Substitutions in a nanobody designed against a YecA family protein

The starting design was a 121-residue nanobody (VHH) that could not be placed with confidence on its target, a YecA family protein from Roseobacteraceae, or possibly one domain of it. All structures and binding outcomes were computed rather than measured.

Target sequence: MDQSDQELDRLNALLHALPAENMPMALSELDGYIVGVLACPEMIPPSEWLPQVWGETGEAEFPDQQSAEETVGAVMAHYNSVVEAITGSLWVEPIY

Starting nanobody: QVQLVESGGGLVQAGGSLRLSCAASGYTSGTLGMGWFRQAPGKEREGVAAMLFFNGEELYADSVKGRFTISRDKGKNTVYLQMDSLKPEDTATYYCAALSATSSIITISQWGQGTQVTVSS

Predicted structure:
Amino acid sequence: MDQSDQELDRLNALLHALPAENMPMALSELDGYIVGVLACPEMIPPSEWLPQVWGETGEAEFPDQQSAEETVGAVMAHYNSVVEAITGSLWVEPIY
Amino acid sequence: QVQLVESGGGLVQAGGSLRLSCAASGYTSGTLGMGWFRQAPGKEREGVAAMLFFNGEELYADSVKGRFTISRDKGKNTVYLQMDSLKPEDTATYYCAALSATSSIITISQWGQGTQVTVSS
Repeated sequence: MDQSDQELDRLNALLHALPAENMPMALSELDGYIVGVLACPEMIPPSEWLPQVWGETGEAEFPDQQSAEETVGAVMAHYNSVVEAITGSLWVEPIY
Repeated sequence: QVQLVESGGGLVQAGGSLRLSCAASGYTSGTLGMGWFRQAPGKEREGVAAMLFFNGEELYADSVKGRFTISRDKGKNTVYLQMDSLKPEDTATYYCAALSATSSIITISQWGQGTQVTVSS
């Protein structure tokens, strides 16, 4: 299992730890959501899109402060990895 | 549904400048940005420059860095390619393209018709 698989498994676990009654996003939903946020003619800042990840109301209920920091950090790291993948697919010069 | 219309091509002397325009009818949900591509006779189509709308990032091929500048006029749904210090090797048909993304894979959802740029020595 490579590093990216371990990071995705951790993110998946962190999302599953959120209260199910709030209907937080699954990892597969998060991927599509991030792509949708990025594929917009206007920039959408994290303060506007992150709350939907936690649940339908946008209110976060984390088990503790450490879990909140880890979960937000993992989501943002994944967001950044999607941005890097998108910009990399537009590479117009050979990579050595 | 996006319709793209290029303009601004022509014949210019080496060292000269041209400004290409790509007017879009409107951007739909799912549009990530716009790119410029070019194809010289007998060669494959290659990317030249792109602008991503979500962060304003500009991407350039190494062969055009410092000479070409992409820009956007949001009020007119128009993207421009300013081409300075033109060389004969820049001669090609230039196409604008709408960029879409699914699952971190960029696809071209629409091409323009192309505009010819010819740089004489």

Numbering runs sequentially along each chain and follows no antibody scheme. All substitutions were in the binder, and each trial was built on and compared with the best design so far, the incumbent.

Trial 1. Y27N+L52K+F54Q was tried, and predicted binding dropped. Aromatic or aliphatic side chains in CDR1 (27) and CDR2 (52, 54) became polar or charged. Neither design had a reliable pose, so no contacts could explain the decline.

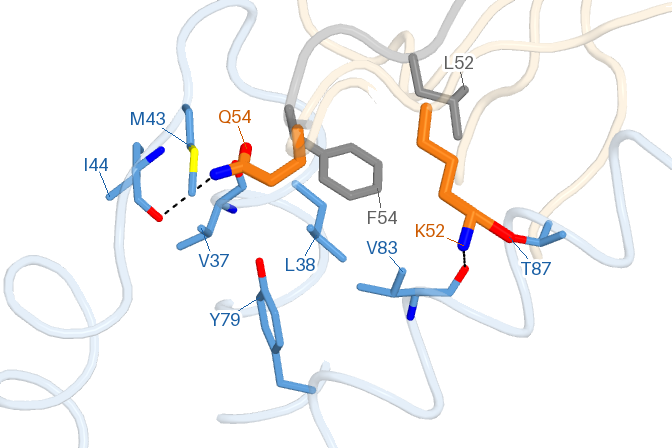
Close-up of F54Q and L52K with target V37, L38, M43, V83 and T87, showing old side chains in gray, new ones in orange and target residues in blue. Throughout, dashed lines are the polar contacts of just the one model drawn; the discussion ignores those that don't recur across predictions.

Trial 2. The modelled effect of G30S+T31P+F54L was reduced target engagement. Serine and proline would be expected to stiffen CDR1, while leucine kept CDR2 position 54 hydrophobic. The placement remained uncertain and the cause unresolved.

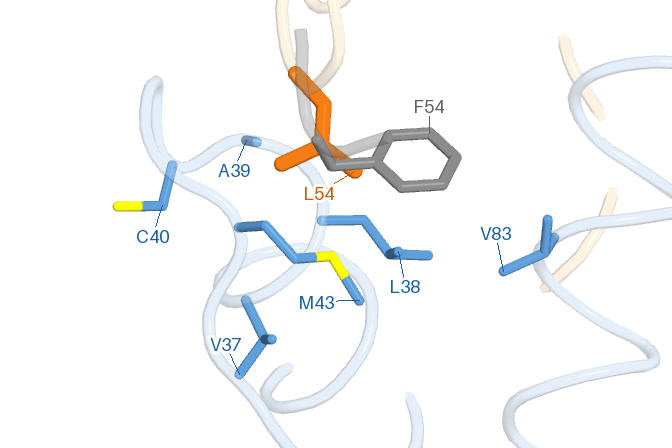
Close-up of F54L with target V37, L38, M43 and V83.

Trial 3. When L32I+F53W+I105Q was applied, predicted binding went up, and the variant became the incumbent. A defined pose emerged, with I32 in CDR1 against target L38 and A39 at the end of a helix. W53 in CDR2 grazed the adjoining target loop at C40 and P41, and Q105 in CDR3 lay lightly against target A85, I86 and S89. This trial alone could not apportion the credit.

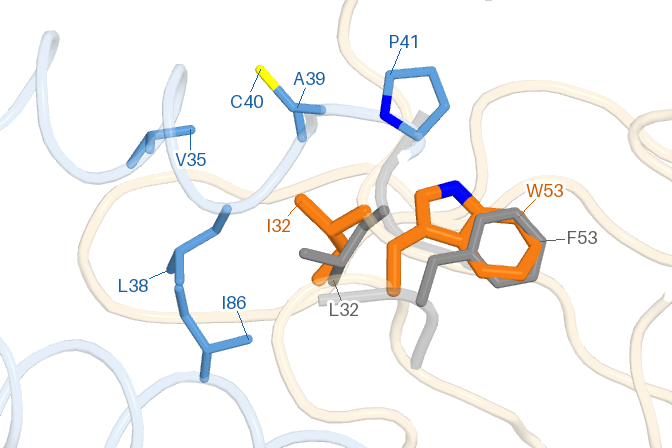
Close-up of L32I and F53W with target L38, A39, C40 and P41.

Trial 4. The reversion I32L lowered binding, according to the model. Isoleucine had rested on target L38 and A39, whereas leucine left no dependable pose. Since the two are isomers, the preference probably reflected shape, with isoleucine's branch near the backbone better suiting this patch.

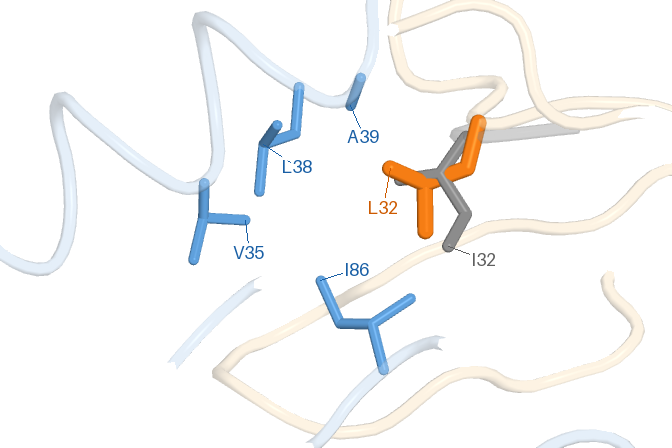
Close-up of I32L with target V35, L38, A39 and I86.

Trial 5. T102S reduced predicted engagement relative to the incumbent. This CDR3 threonine had only brushed target V35 and I86, yet removing its methyl group left the pose uncertain. Such faint contacts did not readily explain the loss, though threonine may have helped shape the loop.

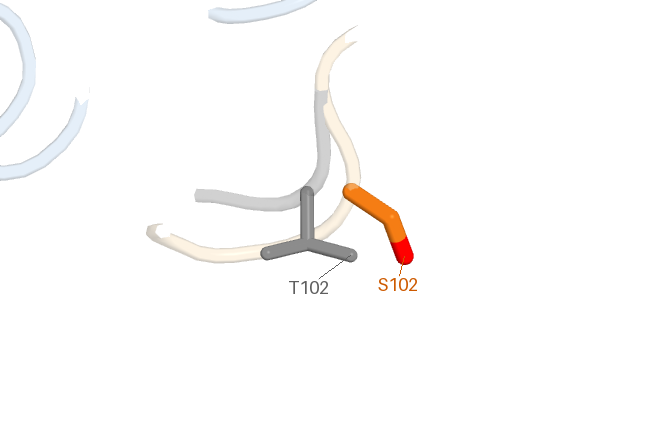
Close-up of T102S, with no target residue near enough to be drawn.

Trial 6. With A101M, computed binding went down. The CDR3 alanine had sat against target I86, and the methionine variant could not be placed reliably. The site probably had too little room for a long side chain.

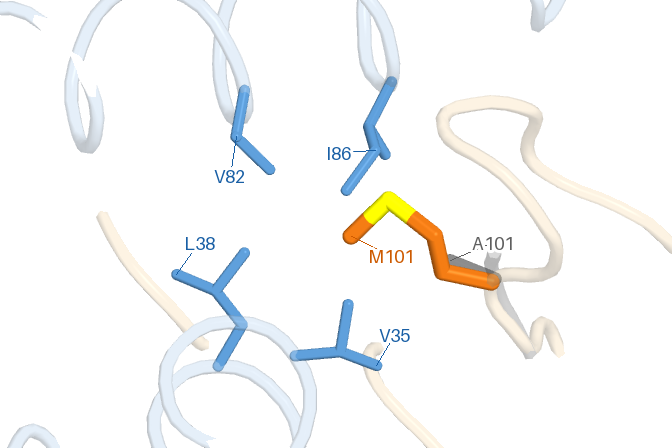
Close-up of A101M, laid onto the incumbent's pose, with target V35, L38, V82 and I86.

Trial 7. F54Q was tried alone; predicted binding rose, and the substitution was carried forward. Phenylalanine had leaned on target L38 and V83. Glutamine lay against target V37, L38, M43 and I44 and hydrogen-bonded to the backbone of V37, C40, E42 and I44, while binder L59 gained contact with target T87. An amide can both donate and accept hydrogen bonds, which plausibly suited this loop's exposed backbone. The same substitution had been part of the decline in trial 1, with different partners and no established pose.

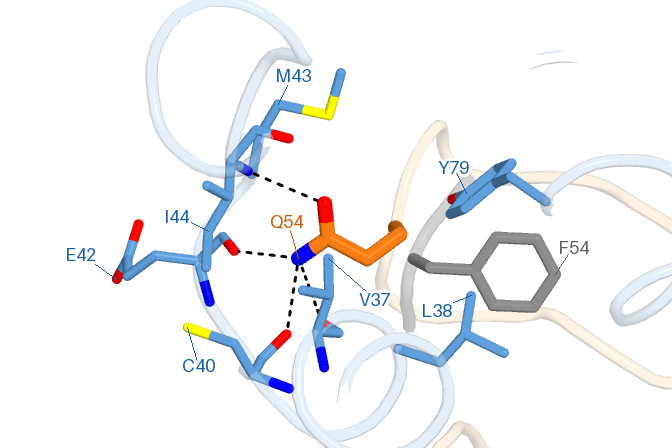
Close-up of F54Q with target V37, L38, C40, E42, M43 and I44.

Trial 8. The predicted effect of E57H+S103N+I106L was weaker engagement. Binder position 57 in CDR2 lost its slight contact with target V83, and 103 in CDR3 no longer skimmed target V35, V82 and I86. L106, like isoleucine, met target I86 and L90 and hydrogen-bonded through its backbone to S89. Binder I32 also reached target I86. The lost contacts pointed tentatively to positions 57 and 103, although neither was tested alone.

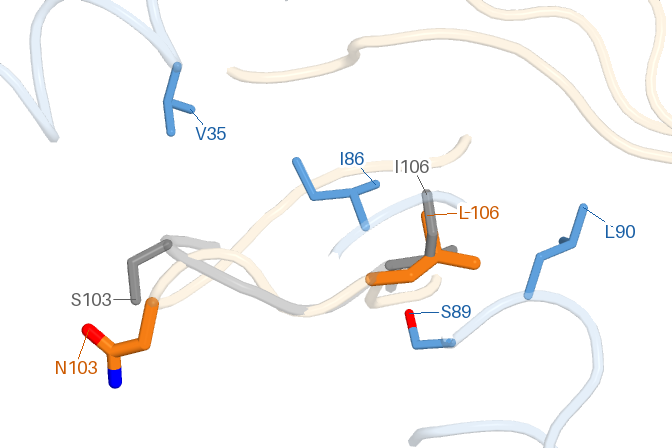
Close-up of I106L and S103N with target V35, I86, S89 and L90.

Trial 9. When G30M+S103V+S104L was applied, modelled binding fell sharply. Binder G30 had bordered target A39, while the CDR3 serines had lightly touched target I86 and its surroundings. With larger hydrophobic residues at all these positions, no reliable pose remained. Crowding was a possible cause, but no single substitution could be blamed.

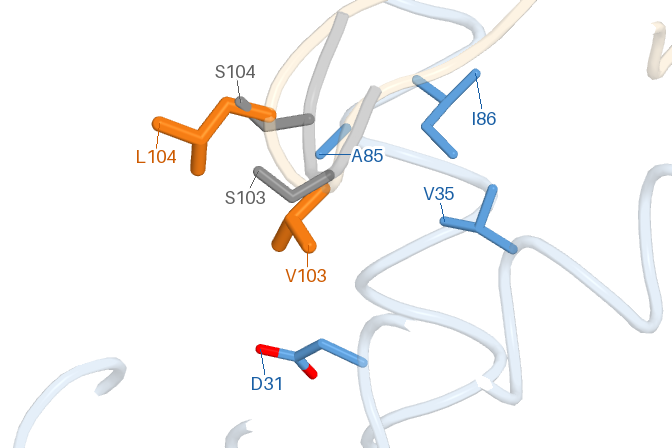
Close-up of S103V and S104L with target D31, V35, A85 and I86.

Trial 10. I32M+L59F+I106R was tried, and predicted binding dropped steeply, leaving the placement uncertain. Each substitution altered an aliphatic contact: binder I32 on target L38 and A39, L59 on target T87 and L90, and I106 on target I86 and L90. Arginine's charge seemed ill suited to that nonpolar surface, although the shape changes at 32 and 59 could also have been responsible.

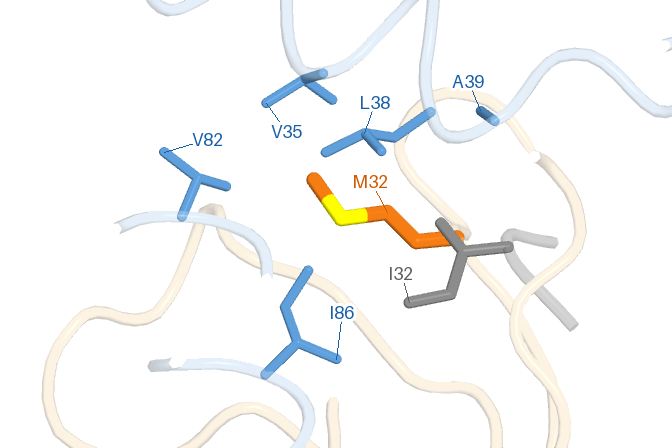
Close-up of I32M with target V35, L38, A39 and I86.

Trial 11. N55L greatly improved computed engagement and was carried forward. The CDR2 asparagine had only grazed target M43, whereas leucine settled against target V83. Covering that hydrophobic helix residue likely outweighed the cost at neighbouring binder Q54, which lost its hydrogen bond to target V37 and its packing on V37 and I44.

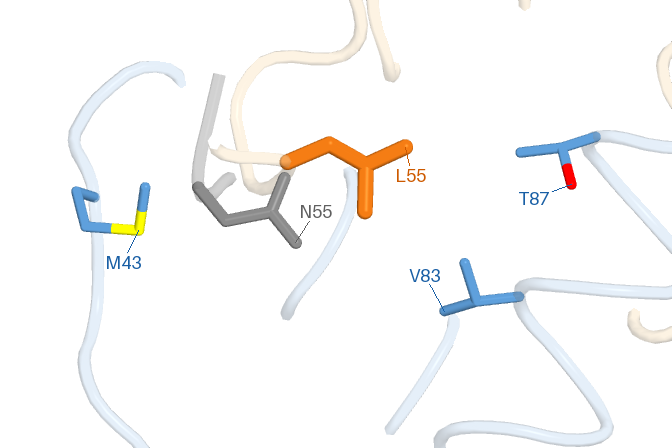
Close-up of N55L with target M43, V83 and T87.

Trial 12. With T31E+L55I+I106W, predicted binding went down markedly. Binder position 31 still brushed target L38 and A39, and 55 still met V83. W106 kept target I86 and L90, added packing on S89 and hydrogen-bonded to it, and binder R72 bonded to the backbone of target P41. However, binder E44, A50 and A61 lost contact with target E93, L90 and W91, respectively. The bulky tryptophan may have pushed that edge of the interface apart, although its effect was not isolated.

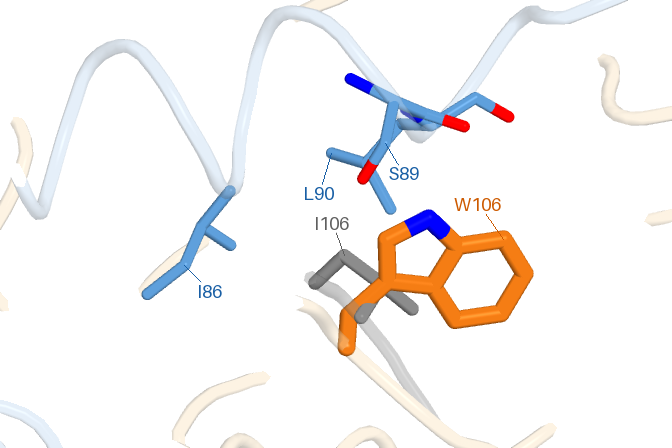
Close-up of I106W with target I86, S89 and L90.

Trial 13. Q54K caused a large drop in binding, according to the model, and the pose became unreliable. Glutamine had lain against target L38 and M43 while bonding to the backbone of C40, E42 and I44. Lysine is charged and can only donate hydrogen bonds, so it probably could not reproduce that arrangement.

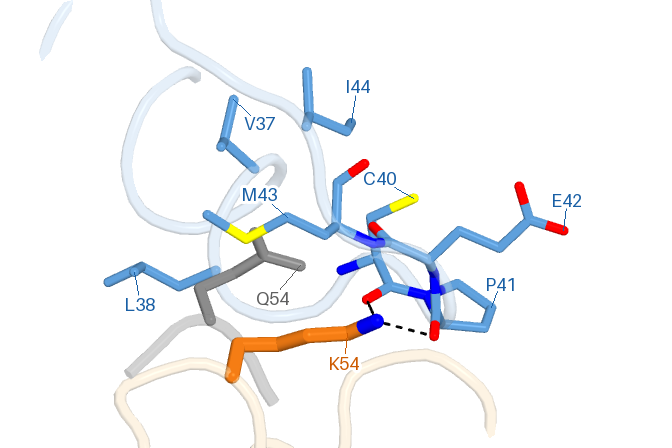
Close-up of Q54K with target L38, C40, E42, M43 and I44.

Trial 14. The triple reversion I32L+W53F+Q54F strongly reduced predicted engagement, and no dependable pose survived. It removed binder I32 from target L38 and A39, W53 from target C40 and P41, and Q54 from the loop backbone. The result agreed with trials 4 and 7 but left the contribution of W53 unresolved.

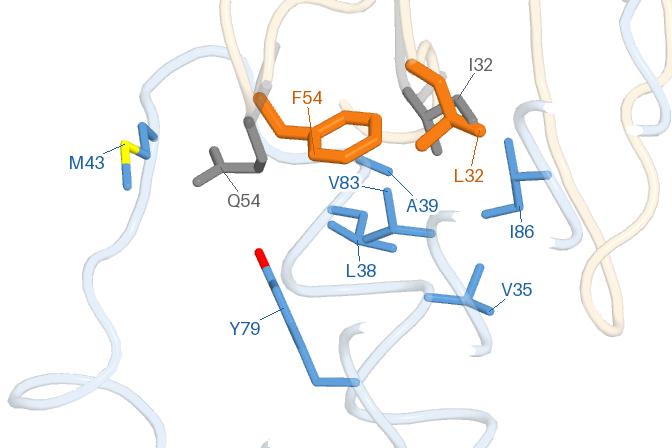
Close-up of Q54F and I32L with target L38, A39, M43 and V83.

Trial 15. When the reversion Q105I was applied, computed binding went down. Glutamine had only skirted target A85, I86 and S89, and isoleucine made no consistent contact. Binder L55, L59 and S103 also lost their packing on target V83, L90 and D31, respectively. Glutamine may therefore have acted indirectly, by helping to position CDR3.

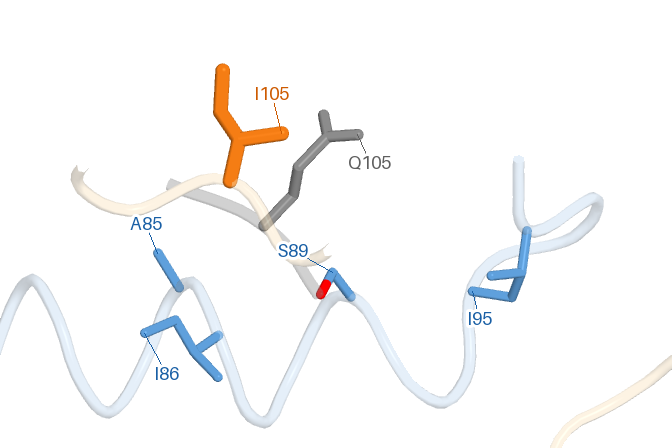
Close-up of Q105I with target A85, I86, S89 and I95.

Trial 16. L52V was tried; predicted binding held about steady, and the incumbent was retained. Both side chains made only glancing contact with target T87, suggesting that this CDR2 position tolerated a shorter aliphatic residue.

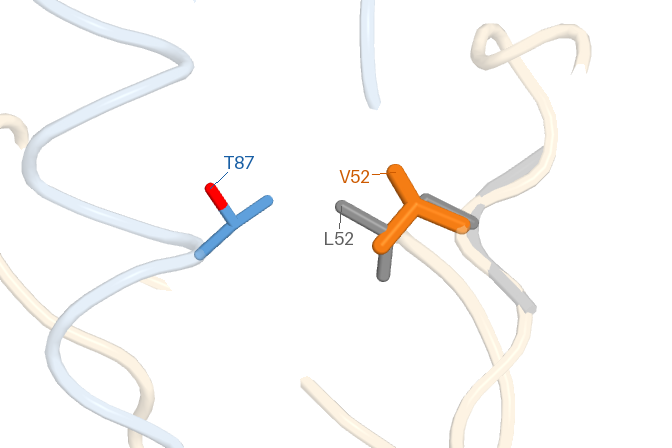
Close-up of L52V with target T87.

Trial 17. The modelled effect of Q54I was much weaker engagement, with no reliable pose. Isoleucine cannot form the side-chain hydrogen bonds that glutamine had made to the backbone of target C40, E42 and I44. Together with the phenylalanine and lysine results, this suggested a preference for a neutral amide.

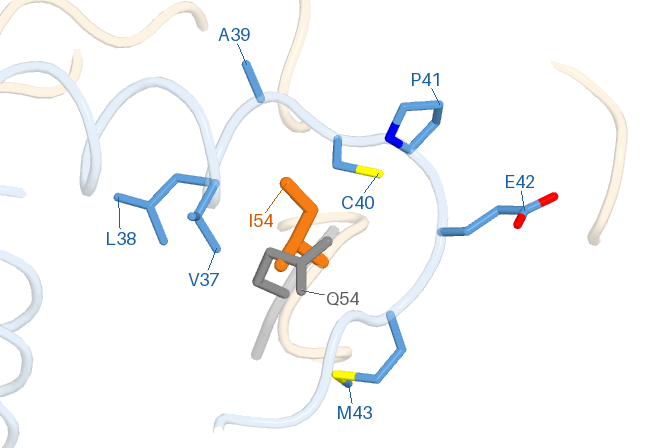
Close-up of Q54I, laid onto the incumbent's pose, with target V37, L38, C40, E42 and M43.

The best design was that of trial 11, carrying L32I+F53W+F54Q+N55L+I105Q. It was predicted to bind far better than the start, with moderate confidence in the interface.

Final nanobody: QVQLVESGGGLVQAGGSLRLSCAASGYTSGTIGMGWFRQAPGKEREGVAAMLWQLGEELYADSVKGRFTISRDKGKNTVYLQMDSLKPEDTATYYCAALSATSSQITISQWGQGTQVTVSS

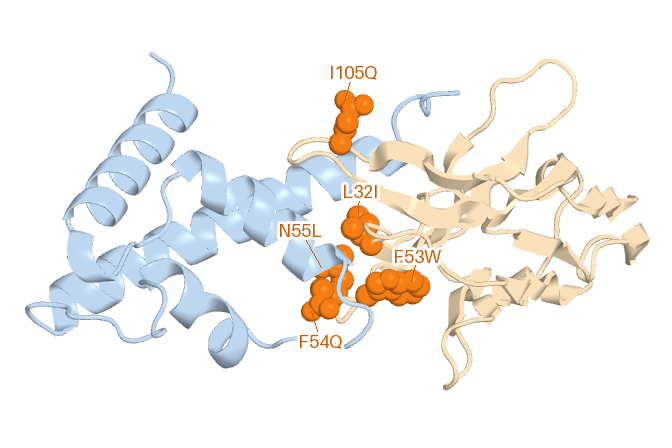
The whole final complex, with the target in pale blue, the binder in pale orange and side chains that differ from the start as orange spheres.

Overall, the predictions favored a binder that covered two neighbouring parts of the target. Along target L38 to I44, they favored isoleucine at binder position 32 for hydrophobic packing and glutamine at 54 for hydrogen bonds to the loop backbone. Binder W53 lay on target C40 and P41, though it was never tested alone. Along the helix from target V83 to W91, they favored nonpolar cover: leucine at binder 55 on V83, a small alanine at 101 on I86, and the retained aliphatic residues L59 and I106 around L90, with the backbone of 106 bonded to target S89. Binder E44, A50, A61 and S103 completed the contact, and T102 and Q105 were preferred despite touching little.

The substitutions to avoid, by these predictions, were leucine at binder 32, lysine or the tested hydrophobic residues at 54, methionine at 101, serine at 102 and isoleucine at 105. Larger residues at 103 and 104, and arginine or tryptophan at 106, were also suspect, but were tried only in combination.